# Nanobody designs against Peptidase M20

The target is Peptidase M20 from Flavobacteriales.

Target sequence: MEIPDKLKFEYLLSLDNHIETKGIDNRKETMKKIFEITKKIADLGFGEKDIHGITTDEEVYIKYEKWRKANNV

Starting nanobody, numbered sequentially along the chain: QVQLQESGGGLVQPGGSLRLSCAASGDTFNIDIMGWYRQAPGHQRELVAVKDDEDAELYTESVKGRFTISRDNARKMVYLQMNSLKPEDTAVYYCNALTYVRLGGYRFFYLYWGQGTQVTVSS

Modelled complex:
């Protein structure tokens, strides 16, 4: 069983969005989104090793960048 | 590569206090979020508190009002002041850091964990 691709992409997007708000108001909201998604992943029965697998998988990043462009995000 | 080293755990009676510290070393230039997770026997590792390098911080509900996260960004330290400790706070506490690098116009993220420090709250 794997974390669904869309949830992997939403996780990476939440990290990108938080980094992009550095020095701008709203960083609490972007950080909150990261941890909302982390909780969704945990509620599906996945742990920290599965999240580590998202951020260390080159194929996930390739698919994520295609998904970003396709969804204009 | 980032290394995280926790300290400050121990045995304390209910109602007591502890202060956890975590030092980051290595390639620490792009650390954004640091924080604390905990894991009790038979449970998944859970968020306790996290803080970015600015003003954003979050706490799990069960520790609000009792725990305070703080950071020293210049020294790459994160702290957790734990007051009014309860037996249910007993766990191994792990320091965590989120870092990133930029390559070819893209960002790549890395999550690092410390080895953990035991906190035991017991009579």
């Amino acid at each position: 069983m794997e974390i669904p691709d869309k949830l992997k992409f939403e996780y990476l997007l939440s990290l990108d969005n938080h980094i992009e708000t550095k020095g701008i108001d709203n960083r609490k909201e972007t950080m909150k989104k990261i941890f909302e998604i982390t909780k969704k992943i945990a509620d599906l029965g996945f742990g920290e090793k599965d999240i580590h697998g998202i951020t260390t998988d080159e194929e996930v990043y390739i698919k994520y960048e295609k998904w970003r462009k396709a969804n204009n995000v | 590569q980032v290394q995280l080293q926790e300290s400050g755990g121990g045995l304390v009676q209910p109602g007591g206090s502890l202060r956890l510290s975590c030092a980051a070393s290595g390639d620490t230039f792009n650390i954004d979020i640091m924080g604390w997770y905990r894991q009790a026997p038979g449970h998944q590792r859970e968020l306790v508190a996290v803080k970015d390098d600015e003003d954003a911080e979050l706490y799990t509900e069960s520790v609000k009002g009792r725990f305070t996260i703080s950071r020293d960004n210049a020294r790459k330290m994160v702290y957790l002041q734990m007051n009014s400790l309860k037996p249910e706070d007993t766990a191994v506490y792990y320091c965590n850091a989120l870092t990133y690098v930029r390559l070819g116009g893209y960002r790549f993220f890395y999550l690092y964990w410390g080895q953990g420090t035991q906190v035991t709250v017991s009579s």

Every structure and binding outcome here is predicted, not measured.

## 1. L58->F + F109->V + L111->S

The model suggests that these changes leave affinity far lower than before. Binder position 58, in CDR2, keeps the target's K32 and F35 but loses K28 and M31. In CDR3, valine reaches only target T55, giving up phenylalanine's packing on L15 and D16 and a backbone hydrogen bond to Y61. Position 111 stays marginal.

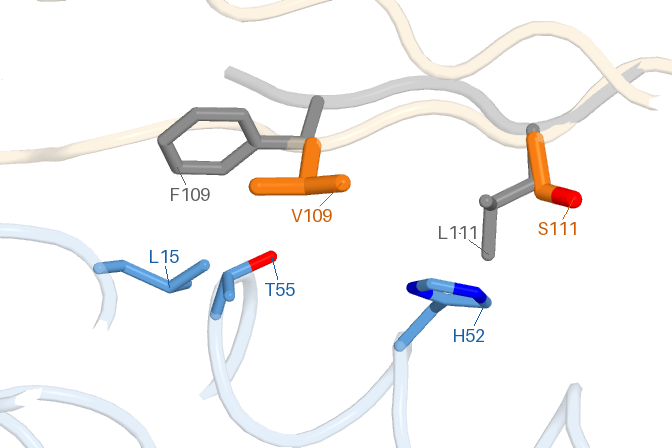
F109->V and L111->S near target L15, H52 and T55, with old side chains gray, new ones orange and target residues blue. These views use one predicted model apiece and draw its polar contacts as dashes; a bond that most other predictions lack is treated as absent in the text.

## 2. D53->L + L58->D + F109->N

Where these changes are made, predicted affinity drops sharply. Leucine at CDR2 position 53 cannot keep the salt bridges to target K22 and R27, and the short D58 abandons the target's M31 and F35. Binder N109 still meets target L15, but its backbone bond moves from Y61 to T55.

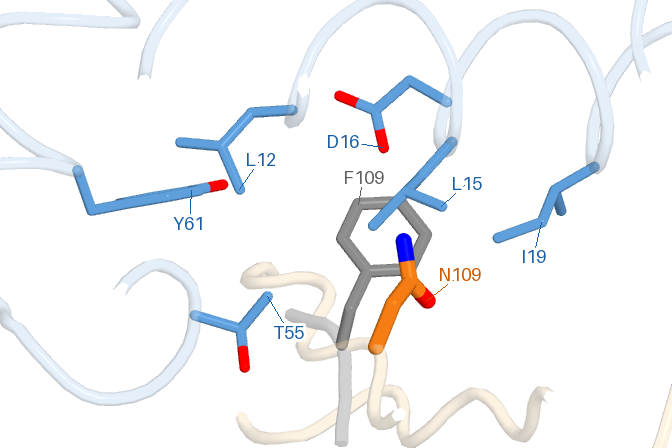
F109->N among target L12, L15, D16, I19, T55 and Y61.

## 3. D52->P + Y106->F

In silico, this variant's affinity falls far below the parent's. No reliable pose emerges, so the new contacts are unknown. In the parent, CDR2's D52 hydrogen-bonds to target H18 and pairs with R27, neither of which proline's side chain can do. CDR3's Y106, which rests on target E65, loses only a hydroxyl.

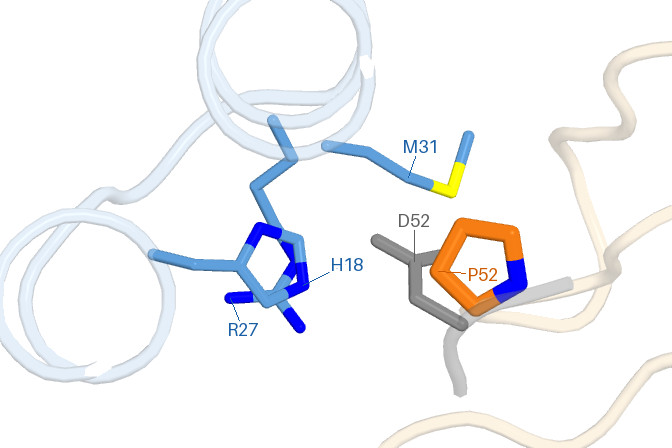
D52->P with target H18, R27 and M31.

## 4. L58->E + F109->Y

The model suggests that this pair raises affinity. Binder E58 forms a salt bridge with target K28 while still lying against M31, K32 and F35. Y109 keeps phenylalanine's contacts, adds target I19 and T55, and hydrogen-bonds to both the side chain and backbone of D16. Both changes add polar bonds while retaining packing, which may explain the gain. This design becomes the parent.

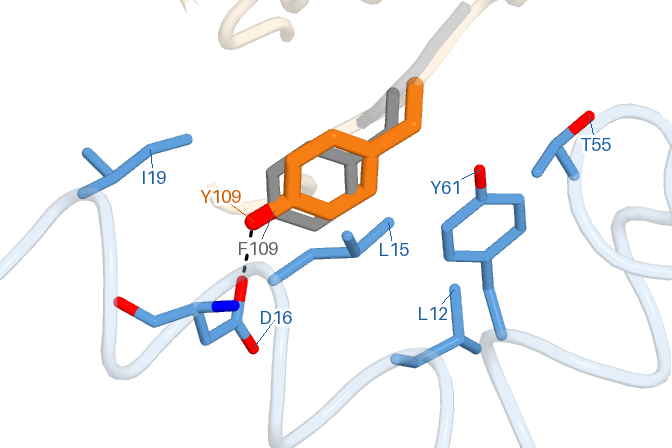
F109->Y among target L12, L15, D16, I19, T55 and Y61.

## 5. R102->G + F108->N

With these two CDR3 changes, predicted affinity slips. Binder R102 only grazes target I19, so glycine removes little direct contact, though it may loosen the loop. The clearer loss is at 108, where phenylalanine lies against target Y61 and asparagine hardly reaches it.

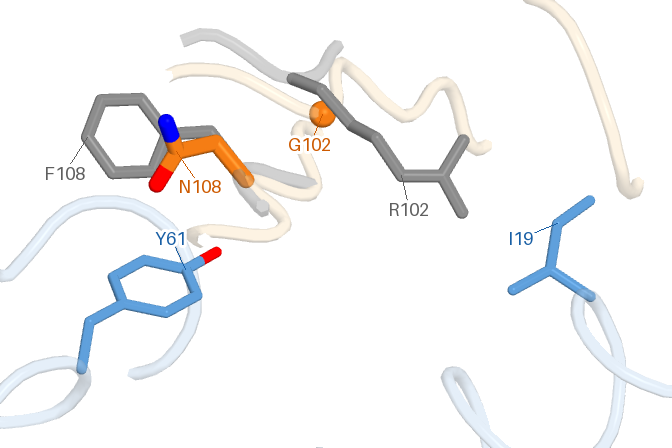
F108->N and R102->G with target I19 and Y61.

## 6. E58->D + L111->T

This variant's computed affinity declines relative to the parent. Binder D58 keeps its charge but is one carbon shorter, and it loses the bridge to target K28 and the packing on M31 and K32, retaining only F35. Position 111 is peripheral before and after, so lost reach is the likelier cause.

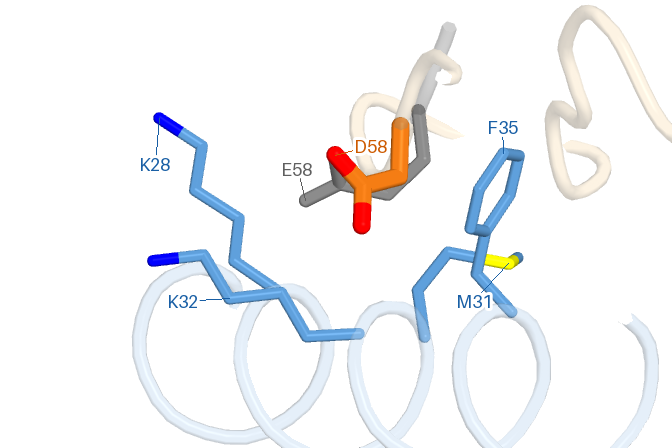
E58->D beside target K28, M31, K32 and F35.

## 7. I33->W + Y59->D + Y100->N

The model puts affinity far lower after these changes. In CDR1, the bulky W33 keeps target M31 but loses H18. In CDR3, N100 gives up most of tyrosine's contact with target I19, while CDR2 position 59 has little to lose. Binder D53 also loses its bridge to target K22, suggesting a wider disturbance.

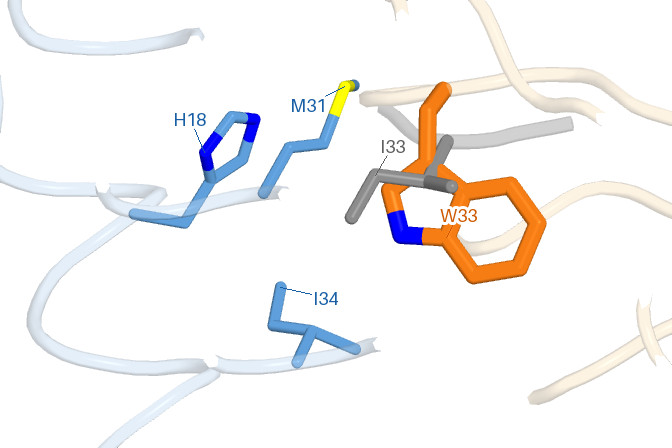
I33->W near target H18, M31 and I34.

## 8. E58->L + R102->L

Where this pair is introduced, predicted affinity is preserved, and the parent stays. Binder L58 cannot form the salt bridge but still packs against target K28, M31 and K32. L102 makes no lasting contact. The bridge therefore looks dispensable, hinting that Y109 supplies much of the gain in design 4.

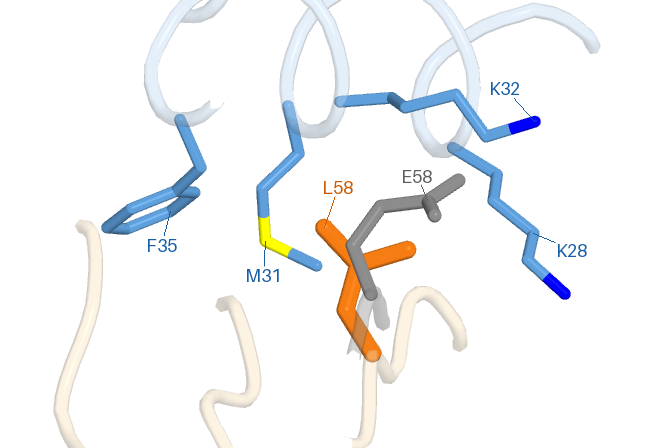
E58->L beside target K28, M31, K32 and F35.

## 9. D32->F + T99->A + L111->H

In silico, affinity improves over the parent. CDR1 position 32 trades a salt bridge with target R27 for packing on the hydrophobic I19, perhaps affordable because other binder acids still engage R27. H111 turns a marginal position into a hydrogen bond with target Y11. CDR3 position 99 has no steady contact either way. All three changes carry forward.

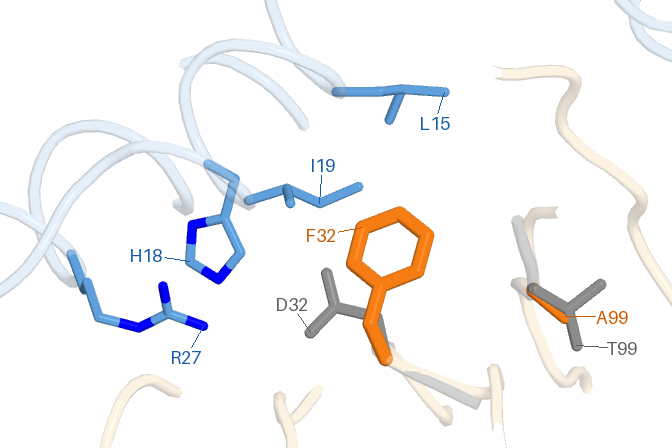
D32->F and T99->A, shown with target L15, H18, I19 and R27.

## 10. D52->Y + R107->L + F108->N

The model suggests a large loss of affinity with these changes and finds no dependable pose. They remove three sets of parent contacts: D52's with target H18, R27 and M31, R107's salt bridges to D16 and E20, and F108's packing on Y61. Losing charge pairs in both CDR2 and CDR3 is a plausible cause.

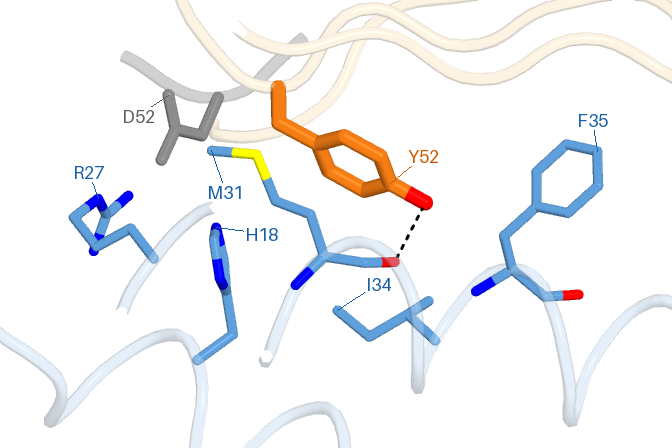
D52->Y with target H18, R27, M31, I34 and F35.

## 11. F32->D + Y106->F + Y109->F

Where these changes are made, predicted affinity falls. Binder D32 regains target R27 at the cost of I19, and F106 stays on E65. F109 packs as tyrosine does but loses the hydrogen bonds to target D16 and T55. This fits a preference for F32 and Y109 without separating them.

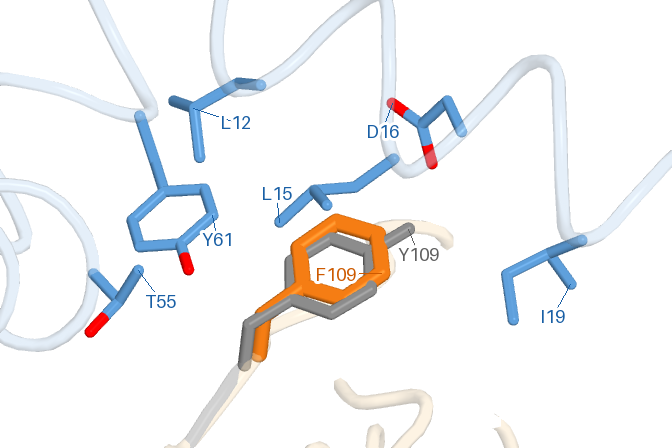
Y109->F among target L12, L15, D16, I19, T55 and Y61.

## 12. F32->W + Y109->R

This variant's computed affinity is far below the parent's. Binder W32 extends from target I19 to L15 and H18. R109 forms a salt bridge with target D16 but loses I19 and the backbone bond to Y61. Nearby, binder F108 leaves target Y61 and R107 approaches the like-charged target R68, so an unfavorable CDR3 rearrangement may outweigh the new contacts.

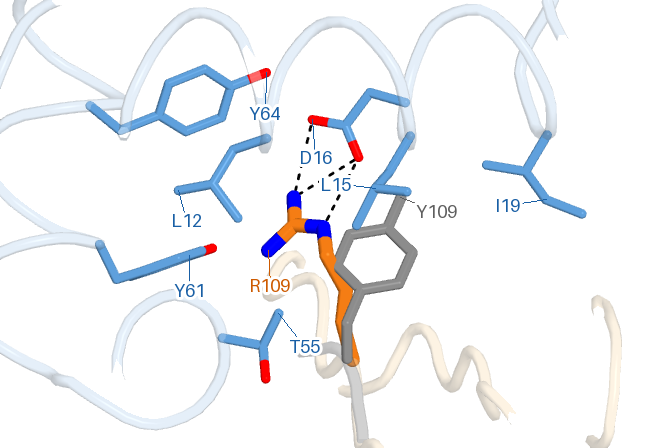
Y109->R among target L12, L15, D16, I19, T55, Y61 and Y64.

## 13. I31->V + D55->G + G104->R

The model suggests that these changes leave affinity higher than before. CDR3's R104 forms a salt bridge with the target's E58 where glycine makes no steady contact, and binder Y106 shifts from target E65 onto E58 and Y61. CDR1's V31 stays off the interface, and CDR2's G55 merely brushes target I24. The bridge is the most visible explanation, though untested alone. This design becomes the parent.

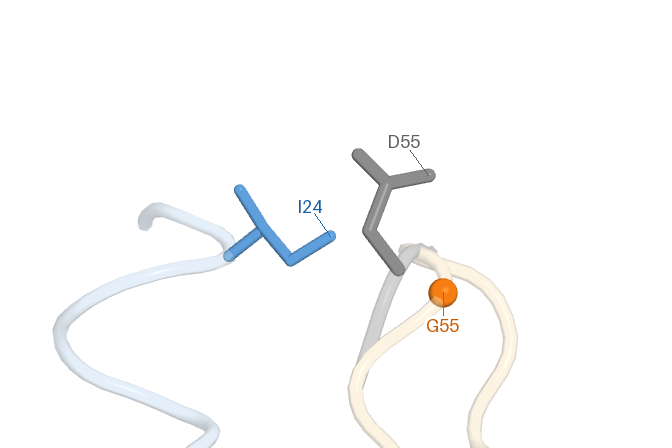
D55->G near target I24.

## 14. A56->L + L98->F + R104->P

With these changes, predicted affinity slips. CDR2's L56 spreads from target R27 onto I24, K28 and M31, and CDR3's F98 keeps leucine's contact with L15. P104 forfeits the bridge to target E58, while the binder's framework Q44 loses target G45. The added packing apparently does not cover these losses.

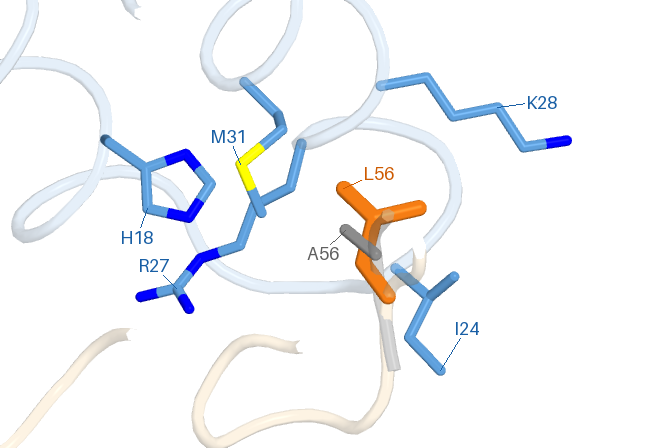
A56->L near target H18, I24, R27, K28 and M31.

## 15. E58->Q + L98->R + Y106->F

In silico, affinity declines relative to the parent. Binder Q58 keeps target F35, and F106 keeps the target's E58 and Y61. R98 leaves target L15 to meet F35 and hydrogen-bond with Y11, bringing a charge into largely hydrophobic surroundings, which may be costly. Binder I33 also loses target H18.

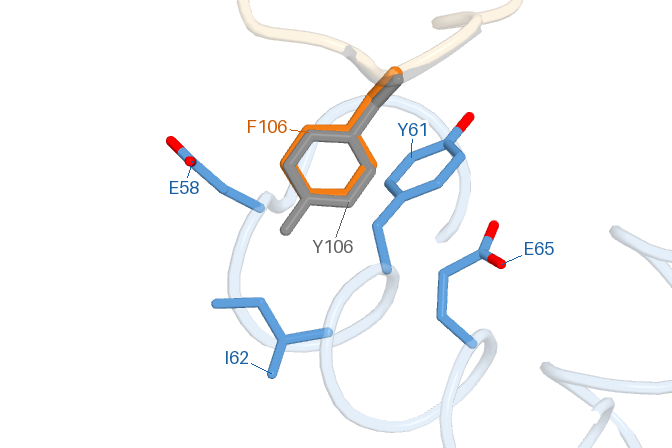
Y106->F beside target E58, Y61, I62 and E65.

## 16. D52->W + Y106->R + F108->L

The model puts affinity far lower with these changes. Binder W52 touches target H18, K28 and M31 but loses the H18 hydrogen bond and the R27 salt bridge. R106 leaves the target's E58 and Y61, and L108 keeps only Y61 of phenylalanine's three partners, dropping T56 and E58. Both loops appear to lose their grip.

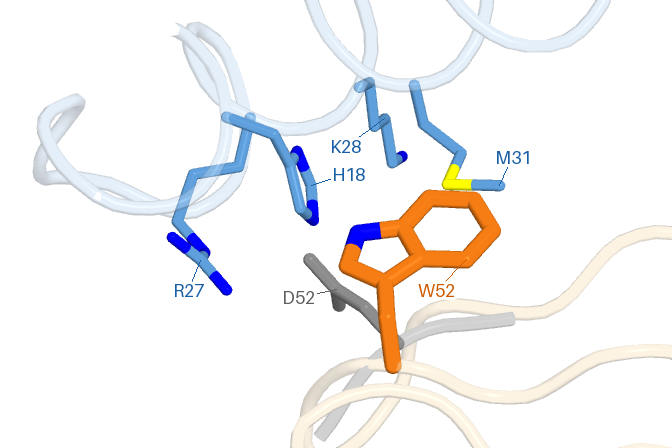
D52->W near target H18, R27, K28 and M31.

## The final design

Design 13 is the best overall, with a confidently modelled interface and predicted affinity far above the start. It carries I31->V + D32->F + D55->G + L58->E + T99->A + G104->R + F109->Y + L111->H.

Final sequence: QVQLQESGGGLVQPGGSLRLSCAASGDTFNVFIMGWYRQAPGHQRELVAVKDDEGAEEYTESVKGRFTISRDNARKMVYLQMNSLKPEDTAVYYCNALAYVRLRGYRFYYHYWGQGTQVTVSS

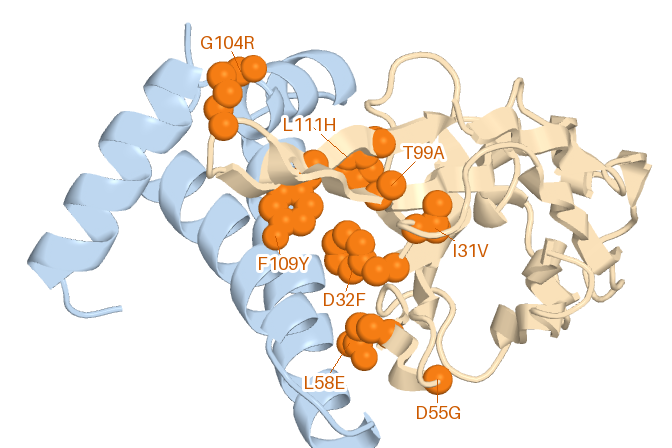
The final complex, target pale blue and binder pale orange, with side chains that differ from the start as orange spheres.

## What the target wants from a binder

The predictions favor acidic binder residues at 52 to 54, around target R27. D52 also bonds to target H18, and every design replacing it fares far worse, although always alongside other changes. Acidic target sites suit arginine, with binder R107 at D16 and E20, and R104 at the target's E58.

The target's helical hydrophobic surface favors packing from binder F32 and Y100 on I19, L98 on L15, I33 and V50 on M31, and L47 on F35. Binder position 58 accepts glutamate or leucine, while designs with aspartate, phenylalanine or glutamine there do worse. In the framework, R45 and W113 engage target E48.

In CDR3, the predictions favor aromatic rings at 106 and 108 against target Y61, histidine at 111 for Y11, and tyrosine at 109, which combines packing with hydrogen bonds to D16. They disfavor replacing these rings with small or charged side chains, or adding bulk at the expense of established polar contacts. Because no change is tested alone, each preference remains an inference.